Stepwise substitution of a nanobody against a Shewanella DUF2057 family protein

Target, a DUF2057 family protein from Shewanella: MKSTIRFFTAITMSLATLGAHAATLTVGDNLMIESVNGKVVENQPATLGEGTHLVELRFSDRYYTNAGSSGTWVQSAPLFTQVTVTQNEVLQLATPELKTEADARQYVKQPRVLVSSDTGRNEQLQLNTQAQLMTQLLTRS

Starting binder, a nanobody (VHH): QVQLVESGGGLVQAGGSLRLSCAASGSTYRIQWMGWYRQAPGKQRELVAAIRKSGRKHYADSVKGRFTLSRDNAKNTVYLQMNSLKPEDTAVYYCNVDTFDEYWGQGTQVTVSS

Here is the predicted structure of the unmutated complex.
Amino acid sequence: MKSTIRFFTAITMSLATLGAHAATLTVGDNLMIESVNGKVVENQPATLGEGTHLVELRFSDRYYTNAGSSGTWVQSAPLFTQVTVTQNEVLQLATPELKTEADARQYVKQPRVLVSSDTGRNEQLQLNTQAQLMTQLLTRS
Amino acid sequence: QVQLVESGGGLVQAGGSLRLSCAASGSTYRIQWMGWYRQAPGKQRELVAAIRKSGRKHYADSVKGRFTLSRDNAKNTVYLQMNSLKPEDTAVYYCNVDTFDEYWGQGTQVTVSS
Repeated sequence: MKSTIRFFTAITMSLATLGAHAATLTVGDNLMIESVNGKVVENQPATLGEGTHLVELRFSDRYYTNAGSSGTWVQSAPLFTQVTVTQNEVLQLATPELKTEADARQYVKQPRVLVSSDTGRNEQLQLNTQAQLMTQLLTRS
Repeated sequence: QVQLVESGGGLVQAGGSLRLSCAASGSTYRIQWMGWYRQAPGKQRELVAAIRKSGRKHYADSVKGRFTLSRDNAKNTVYLQMNSLKPEDTAVYYCNVDTFDEYWGQGTQVTVSS
């Protein structure tokens, strides 16, 4: 049998016309959009055509344990999720509320985002490391 | 690379005011967090105030109501207005920015005499 290992169809881009009908994506203060479909994002909101996009995020926040302390950063590796949008949709991704360093450190072990939209969506997306994403792609074959 | 230029420190009488500024240059497009820390002799460095790109601000309890932080995103510059200064505000003040790699200024001395 010919190798199916190379059967990694580039994720079929469900593409609508861009521009005036594009959706917009923002993220909360403790998140950053790094890239969409492998293209570096330098600003929010990110503009998305209708369809499904691979979004790369990073989590970063600073937590203070007592008065006078310098605080501690909690940061994630690059994290990935697929986001599907419709024309003109206004979409926001946010973490759950993370009040303490302990909350944030537990969060980065199993990161997820809350999705909200002007169309009334309320859902949760798991975020995957690059390794987890590759595992998902390989196990589909 | 990010470079930080700090200014505005000095000597001031108690009750006086100073304004610190910190301008970031270089690869600034990913700066999400800019702020000020301070370190007095023999003490650990502590957060004074910080501001996110969104404009959300955080202040140490010891400076709330006296210090005001603002940010000019177009210039990647943060300003700390310090009013009603007290001798316990005496410290080296450091600018800090975060792009998932931390960058620190060299510090500027603030001395508040009684």

The site spanned several strands of the target and their adjoining loops. There the target offered acidic groups (Asp29, Glu34, Glu42, Asp61), basic groups (Arg58, Arg62) and nonpolar surface (Met32, Tyr64, Trp73), and the starting nanobody met it with all three CDR loops and part of its framework. Residues are numbered sequentially along each chain, not by an antibody scheme, and every substitution was in the binder.

The structures were computed rather than measured, so every effect on binding is a prediction. Each round altered the parent, meaning the best design up to that point.

1. Taken together, p.Gln32Glu and p.Arg52Lys appeared binding-neutral in the prediction, and the starting design remained the parent. Binder position 32 in CDR1 only grazed the target with either side chain. In CDR2, Lys52 kept arginine's salt bridge to target Asp61 and exchanged a backbone hydrogen bond at target Asp29 for a salt bridge, plausibly an even trade.

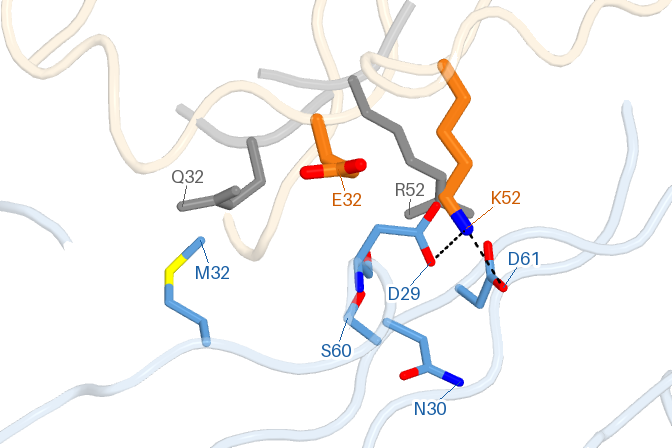
Substitutions p.Gln32Glu and p.Arg52Lys near target Asp29, Met32 and Asp61, with old side chains gray, new ones orange and target residues blue. These views use one predicted model apiece and draw its polar contacts as dashes; some don't hold up in repeat predictions, and the text doesn't count them.

2. The p.Gln32Phe, p.Trp33Glu variant was predicted to bind far more avidly than the parent, and replaced it. Where glutamine had hardly made contact, Phe32 lay against target Leu31, Met32 and Ser60. Binder Trp33 had rested on target Arg62 and Trp73, whereas Glu33 formed a salt bridge with the arginine and still touched the tryptophan. Added nonpolar burial and charge pairing could both have contributed.

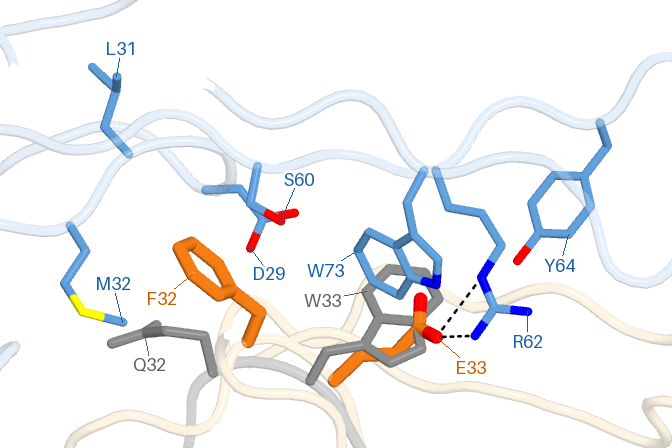
Substitutions p.Gln32Phe and p.Trp33Glu with target Leu31, Met32, Ser60, Arg62 and Trp73.

3. With p.Phe32Tyr and p.Arg52Phe, modelled engagement of the target waned sharply, and both were discarded. Tyr32 touched target Trp73 in place of Leu31. Binder Arg52 had bridged target Asp29 and Asp61, but the uncharged phenylalanine lay against target Arg62 and Tyr64 instead. Losing that polar network probably accounted for part of the decline.

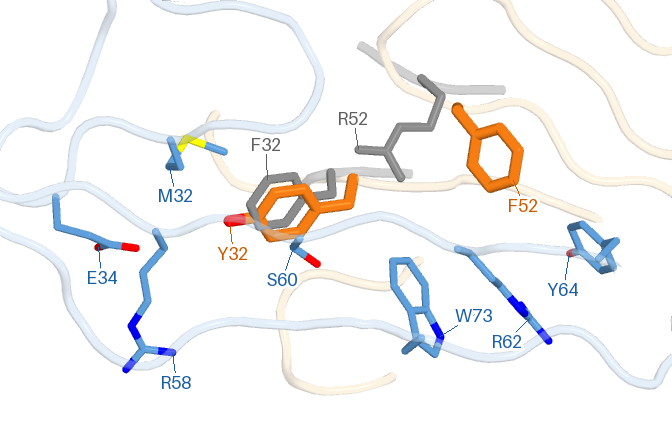
Substitutions p.Phe32Tyr and p.Arg52Phe with target Met32, Ser60, Arg62, Tyr64 and Trp73.

4. Given p.Phe32Gln and p.Lys53Arg, the nanobody was predicted to bind worse, so the parent stood. In CDR2, Arg53 kept lysine's hydrogen bond to the backbone of target Leu31 and added one to target Gly28. Gln32, however, left target Leu31, Met32 and Ser60 for Trp73 alone, a loss that may have outweighed the extra bond.

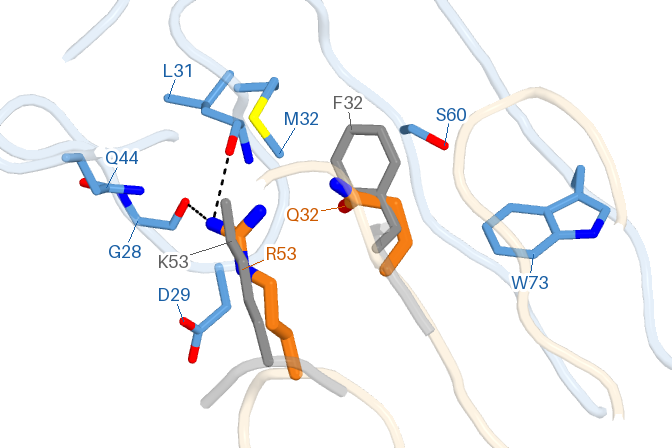
Substitutions p.Phe32Gln and p.Lys53Arg with target Gly28, Leu31, Met32 and Trp73.

5. When the binder carried p.Arg30Asp and p.Phe100Glu, its predicted affinity fell steeply, and the pair was dropped. No reliable binding arrangement emerged. In the parent, Arg30 of CDR1 had paired with target Glu34, and Phe100 of CDR3 had covered target Met32, Arg58, Ser60 and Gln75. Charge reversal and the loss of a nonpolar ring were both plausible causes.

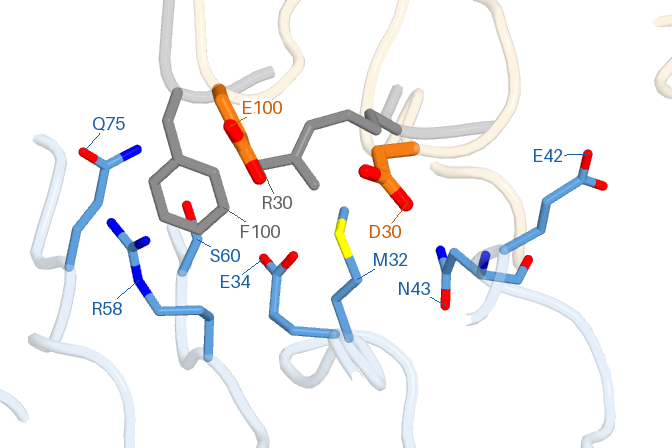
The p.Arg30Asp, p.Phe100Glu variant laid onto the parent's pose, with target Met32, Glu34, Arg58 and Gln75.

6. Versus the parent, the p.Arg52Asn, p.Ser54Asn variant was computed to be much the weaker binder and was set aside. Short, neutral Asn52 merely brushed target Asp29, forfeiting arginine's salt bridges and hydrogen bonds. Asn54 still touched that aspartate but lacked serine's hydrogen bonds. Polarity alone seemed a poor replacement for reach and positive charge.

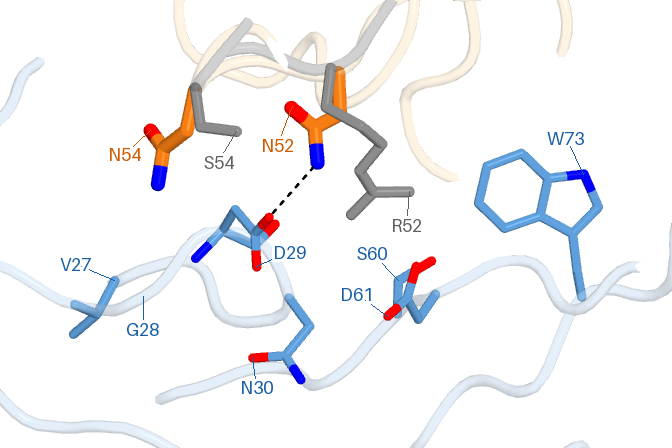
Substitutions p.Arg52Asn and p.Ser54Asn with target Asp29, Ser60 and Asp61.

7. In combination, p.Glu33Leu and p.Arg56Tyr appeared to disfavor binding in the model, and neither was kept. Leu33 lay against target Arg62 and Tyr64 but could not replace glutamate's salt bridge. Binder Arg56 had paired with target Asp29 and Asp61, whereas tyrosine found no lasting partner. The nanobody also shifted on the site, perhaps because two charged anchors had gone.

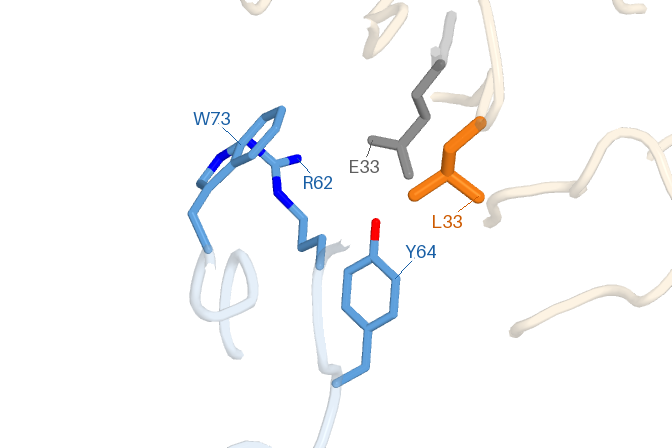
Substitution p.Glu33Leu with target Arg62, Tyr64 and Trp73.

8. The p.Glu33Trp, p.Ser54His variant was expected to bind less avidly than the parent, which was retained. Trp33 contacted target Arg62, Tyr64 and Trp73 but gave up the salt bridge, although binder Glu102 now paired with that arginine. His54 lost one of serine's hydrogen bonds to target Asp29. Since binder Phe32 was still present, the result suggested, without proving, that Glu33 had value of its own.

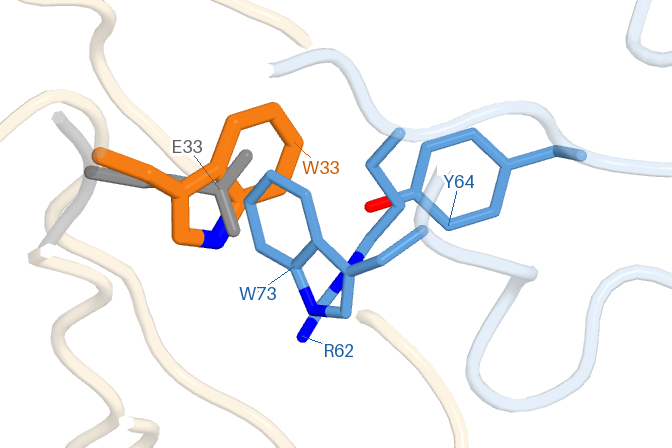
Substitution p.Glu33Trp with target Arg62, Tyr64 and Trp73.

9. With p.Tyr29Asn and p.Phe32Gln, predicted engagement waned greatly, and the parent stayed. Binder position 29 moved its contact from target Glu42 to Asn43, and Gln32 kept only target Met32 among phenylalanine's partners. Binder Arg52 also lost its salt bridge to target Asp61. As in round 4, glutamine seemed unable to fill the ring's place.

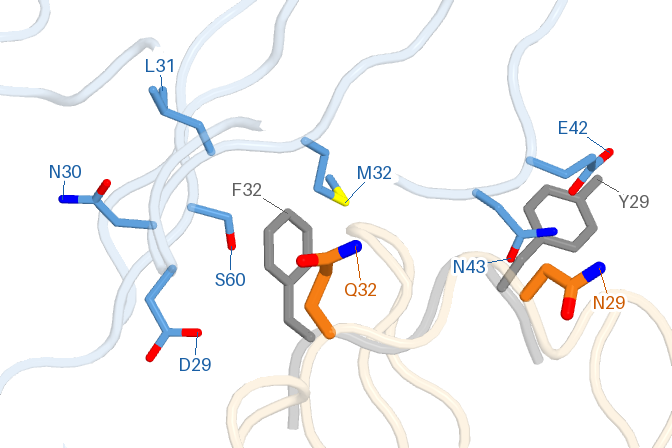
Substitutions p.Tyr29Asn and p.Phe32Gln with target Leu31, Met32, Glu42 and Asn43.

10. Given p.Tyr29Leu and p.Phe100Asp, the nanobody was predicted to bind far worse, and the variant was abandoned. It could not be placed on the target with confidence, so no new contacts explained the result. The substitutions removed one ring from target Glu42 and another from the patch around target Arg58. An acid at binder position 100 was the feature shared with round 5, making it the likelier culprit.

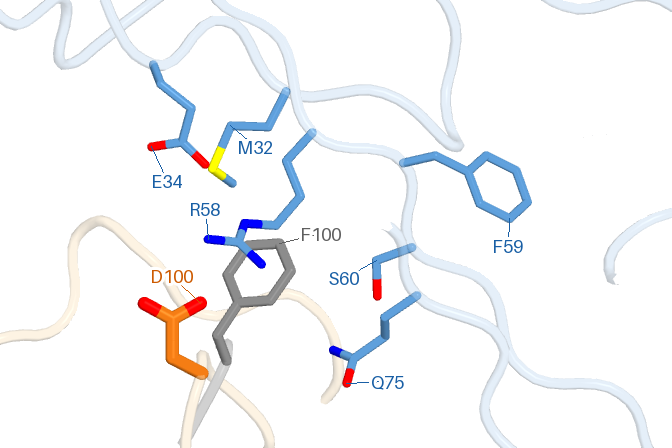
Substitution p.Phe100Asp with target Met32, Arg58, Ser60 and Gln75.

11. When the binder carried p.Tyr29Glu and p.Arg56Asp, its computed affinity fell, leaving the parent in place. Glu29 only skimmed target Met32 and Glu42, where tyrosine had rested on the latter. Asp56 replaced arginine's salt bridges with a negative charge close to target Asp29, which probably repelled it.

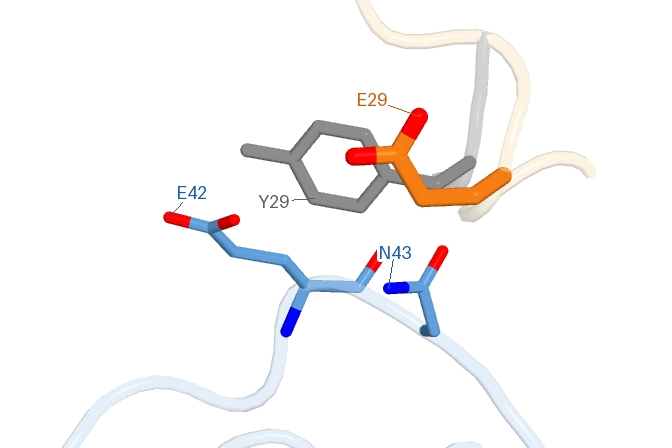
Substitution p.Tyr29Glu with target Glu42 and Asn43.

12. Versus the parent, the p.Tyr29Glu, p.Lys53Val variant was predicted to be the weaker binder and was not kept. Glu29 maintained contact with target Glu42, though this put two acids together. Val53 made no stable contact, whereas lysine had touched target Asp29 and bonded to the backbone of target Leu31. Valine's side chain has neither the length nor the donor group for that role.

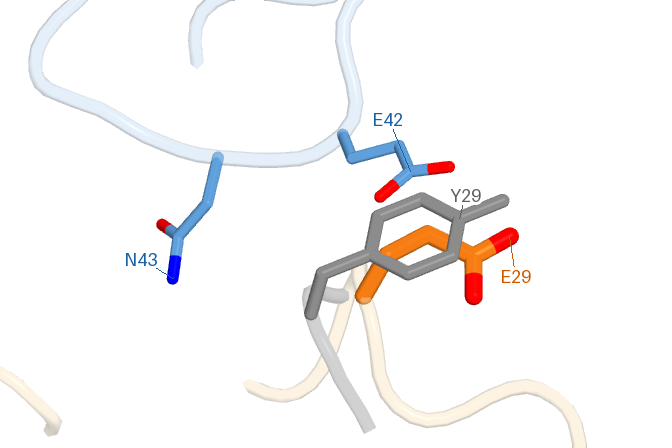
Substitution p.Tyr29Glu beside target Glu42 and Asn43.

13. Taken together, p.Lys53Arg and p.Asp98Thr appeared to favor binding in the model, and this variant became the parent. Arg53 bonded to the backbone of target Gly28 as well as Leu31, while Thr98 in CDR3 rested on target Trp73 as aspartate had. Binder Tyr29 gained contacts with target Met32, Ile33 and Val41. Arginine's additional donors may have helped now that binder Phe32 was retained, but removing the charge at position 98 could also have mattered.

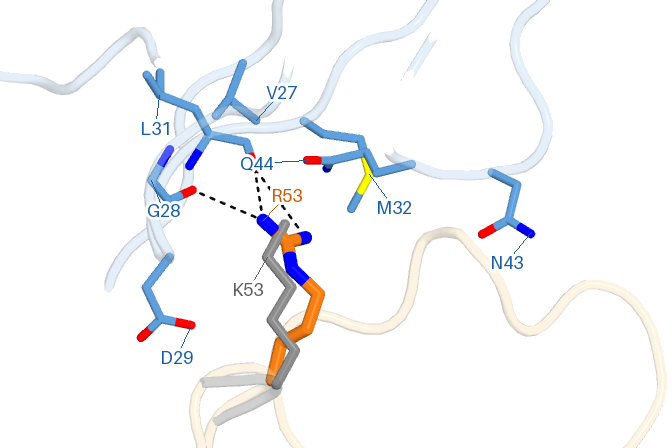
Substitution p.Lys53Arg with target Gly28, Asp29 and Leu31.

14. The p.Arg30Lys, p.Arg53Tyr variant was predicted to bind far less avidly than the new parent and was discarded. Lys30 preserved contact with target Met32 and the salt bridge to target Glu34, but lost arginine's links to target Glu42 and the Val41 backbone. Tyr53 gave up the backbone hydrogen bonds and found no steady contact. Both losses suggested a role for arginine's ability to hold several partners at once.

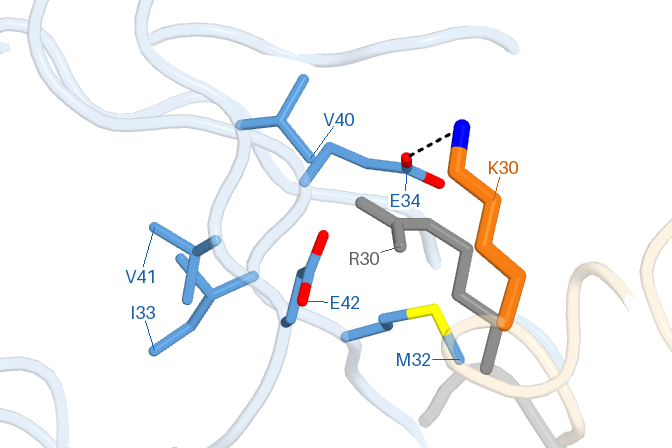
Substitution p.Arg30Lys with target Met32, Glu34, Val41 and Glu42.

15. With p.Arg52Lys and p.His58Asp, modelled engagement waned, and the parent stood. Lys52 retained the salt bridge to target Asp61 but lost the one to target Asp29, along with the backbone hydrogen bonds. Binder Asp58 left target Tyr64, which histidine had touched. Lysine had been tolerated in round 1, so the cost may have come from position 58 or from the changed surroundings.

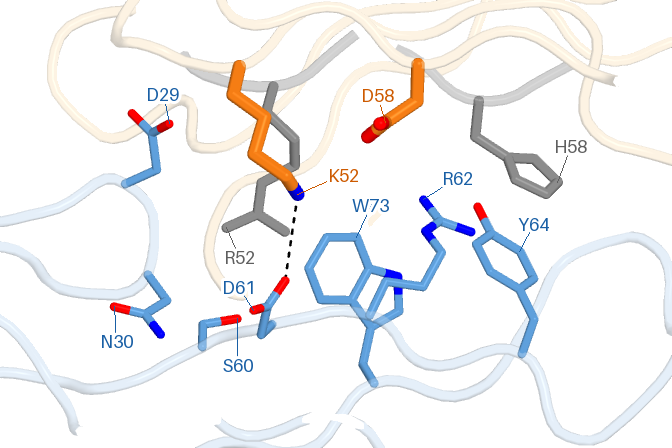
Substitutions p.Arg52Lys and p.His58Asp with target Asp29, Ser60, Asp61 and Tyr64.

16. Given p.Phe32Leu and p.Thr98Ser, the nanobody was expected to bind far worse, and both were rejected. In this parent Phe32 spanned target Asn30, Leu31, Met32, Ser60 and Trp73, of which leucine reached only the last. Ser98 kept threonine's contact with target Trp73. The contacts thus pointed toward position 32, where hydrophobicity alone seemed insufficient.

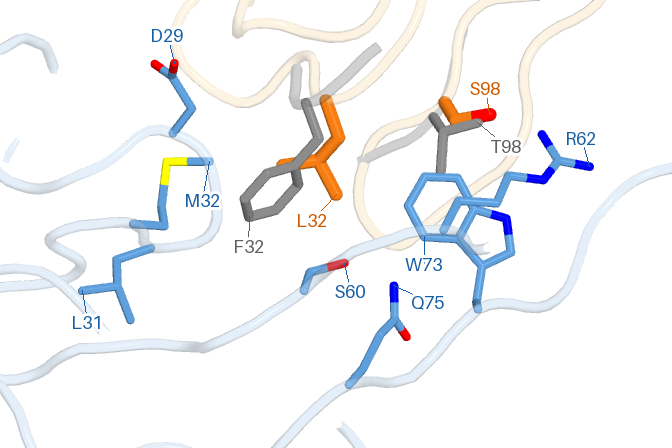
Substitutions p.Phe32Leu and p.Thr98Ser with target Leu31, Met32, Ser60 and Trp73.

17. When the binder carried p.Ser54Gly and p.Phe100Leu, its predicted affinity held about steady, and the parent was unchanged. Leu100 kept target Arg58 but no longer reached target Ser60 or Gln75. Gly54 lost serine's hydrogen bonds to target Asp29, and binder Arg52 and Arg56 lost their salt bridges to it. The contacts did not explain why these losses cost so little.

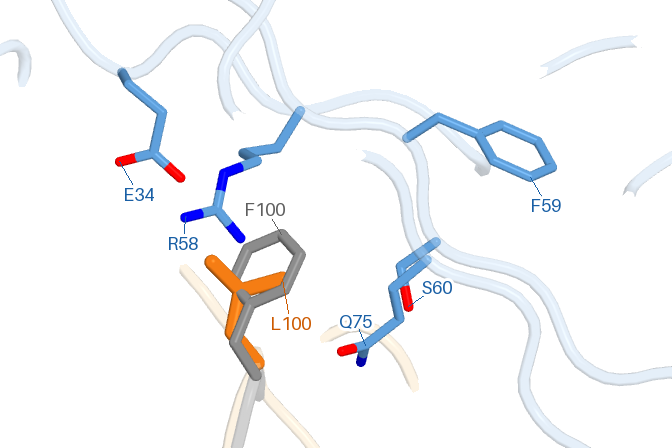
Substitution p.Phe100Leu with target Arg58, Ser60 and Gln75.

18. Versus the parent, the p.Phe32Leu, p.Phe100Thr variant was computed to be much the weaker binder and was dropped. Leu32 again touched only target Trp73, and Thr100 held none of phenylalanine's contacts. The resemblance to round 16 implicated Leu32, although the small, polar threonine may have added to the loss.

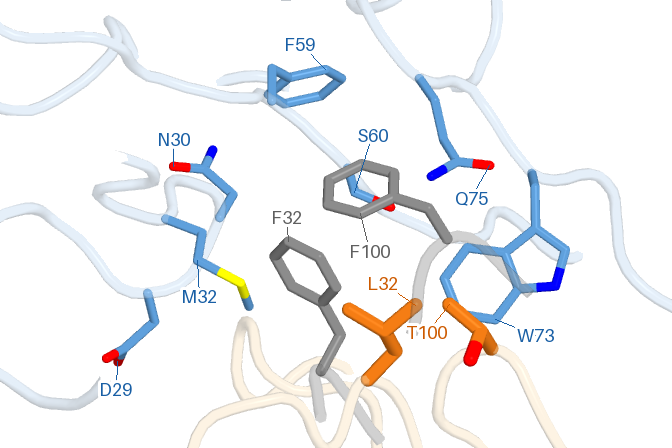
Substitutions p.Phe32Leu and p.Phe100Thr with target Met32, Ser60, Trp73 and Gln75.

The best design overall came from round 13 and carried p.Gln32Phe, p.Trp33Glu, p.Lys53Arg and p.Asp98Thr. It was predicted to bind far better than the starting nanobody, with a confidently modelled interface.

Final binder: QVQLVESGGGLVQAGGSLRLSCAASGSTYRIFEMGWYRQAPGKQRELVAAIRRSGRKHYADSVKGRFTLSRDNAKNTVYLQMNSLKPEDTAVYYCNVTTFDEYWGQGTQVTVSS

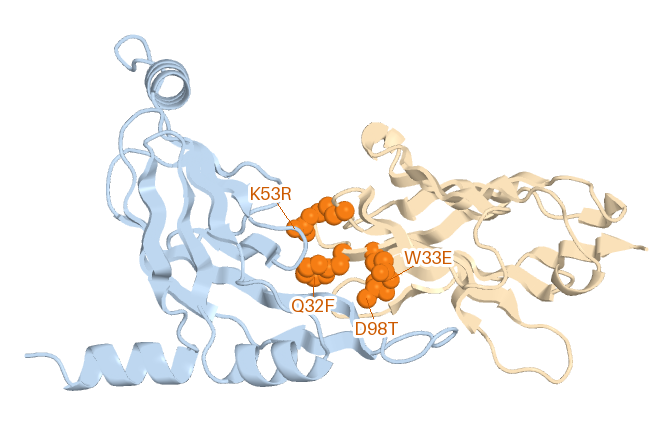
The final complex, with the target pale blue, the binder pale orange and side chains that differ from the start shown as orange spheres.

Because substitutions always came in pairs, the preferences of single positions remained inferences. In CDR1, the predictions favored phenylalanine at 32, spread over target Leu31, Met32 and Ser60, and glutamate at 33, facing target Arg62. They also favored keeping tyrosine at 29 along the target's Val41 to Gln44 loop, and arginine at 30 against target Glu34 and Glu42. In CDR2 they favored arginines, at 52 and 56 for target Asp29 and Asp61, and at 53 for the backbone of target Gly28 and Leu31. In CDR3, threonine suited 98, and 100 appeared to need a sizeable nonpolar side chain such as phenylalanine or leucine.

The predictions argued against acids at binder positions 29, 30, 56 and 100, against glutamine or leucine at 32, and against uncharged replacements at 33, 52 and 53. Overall, they favored a binder that set nonpolar side chains on the target's strands and met the surrounding charges with their opposites.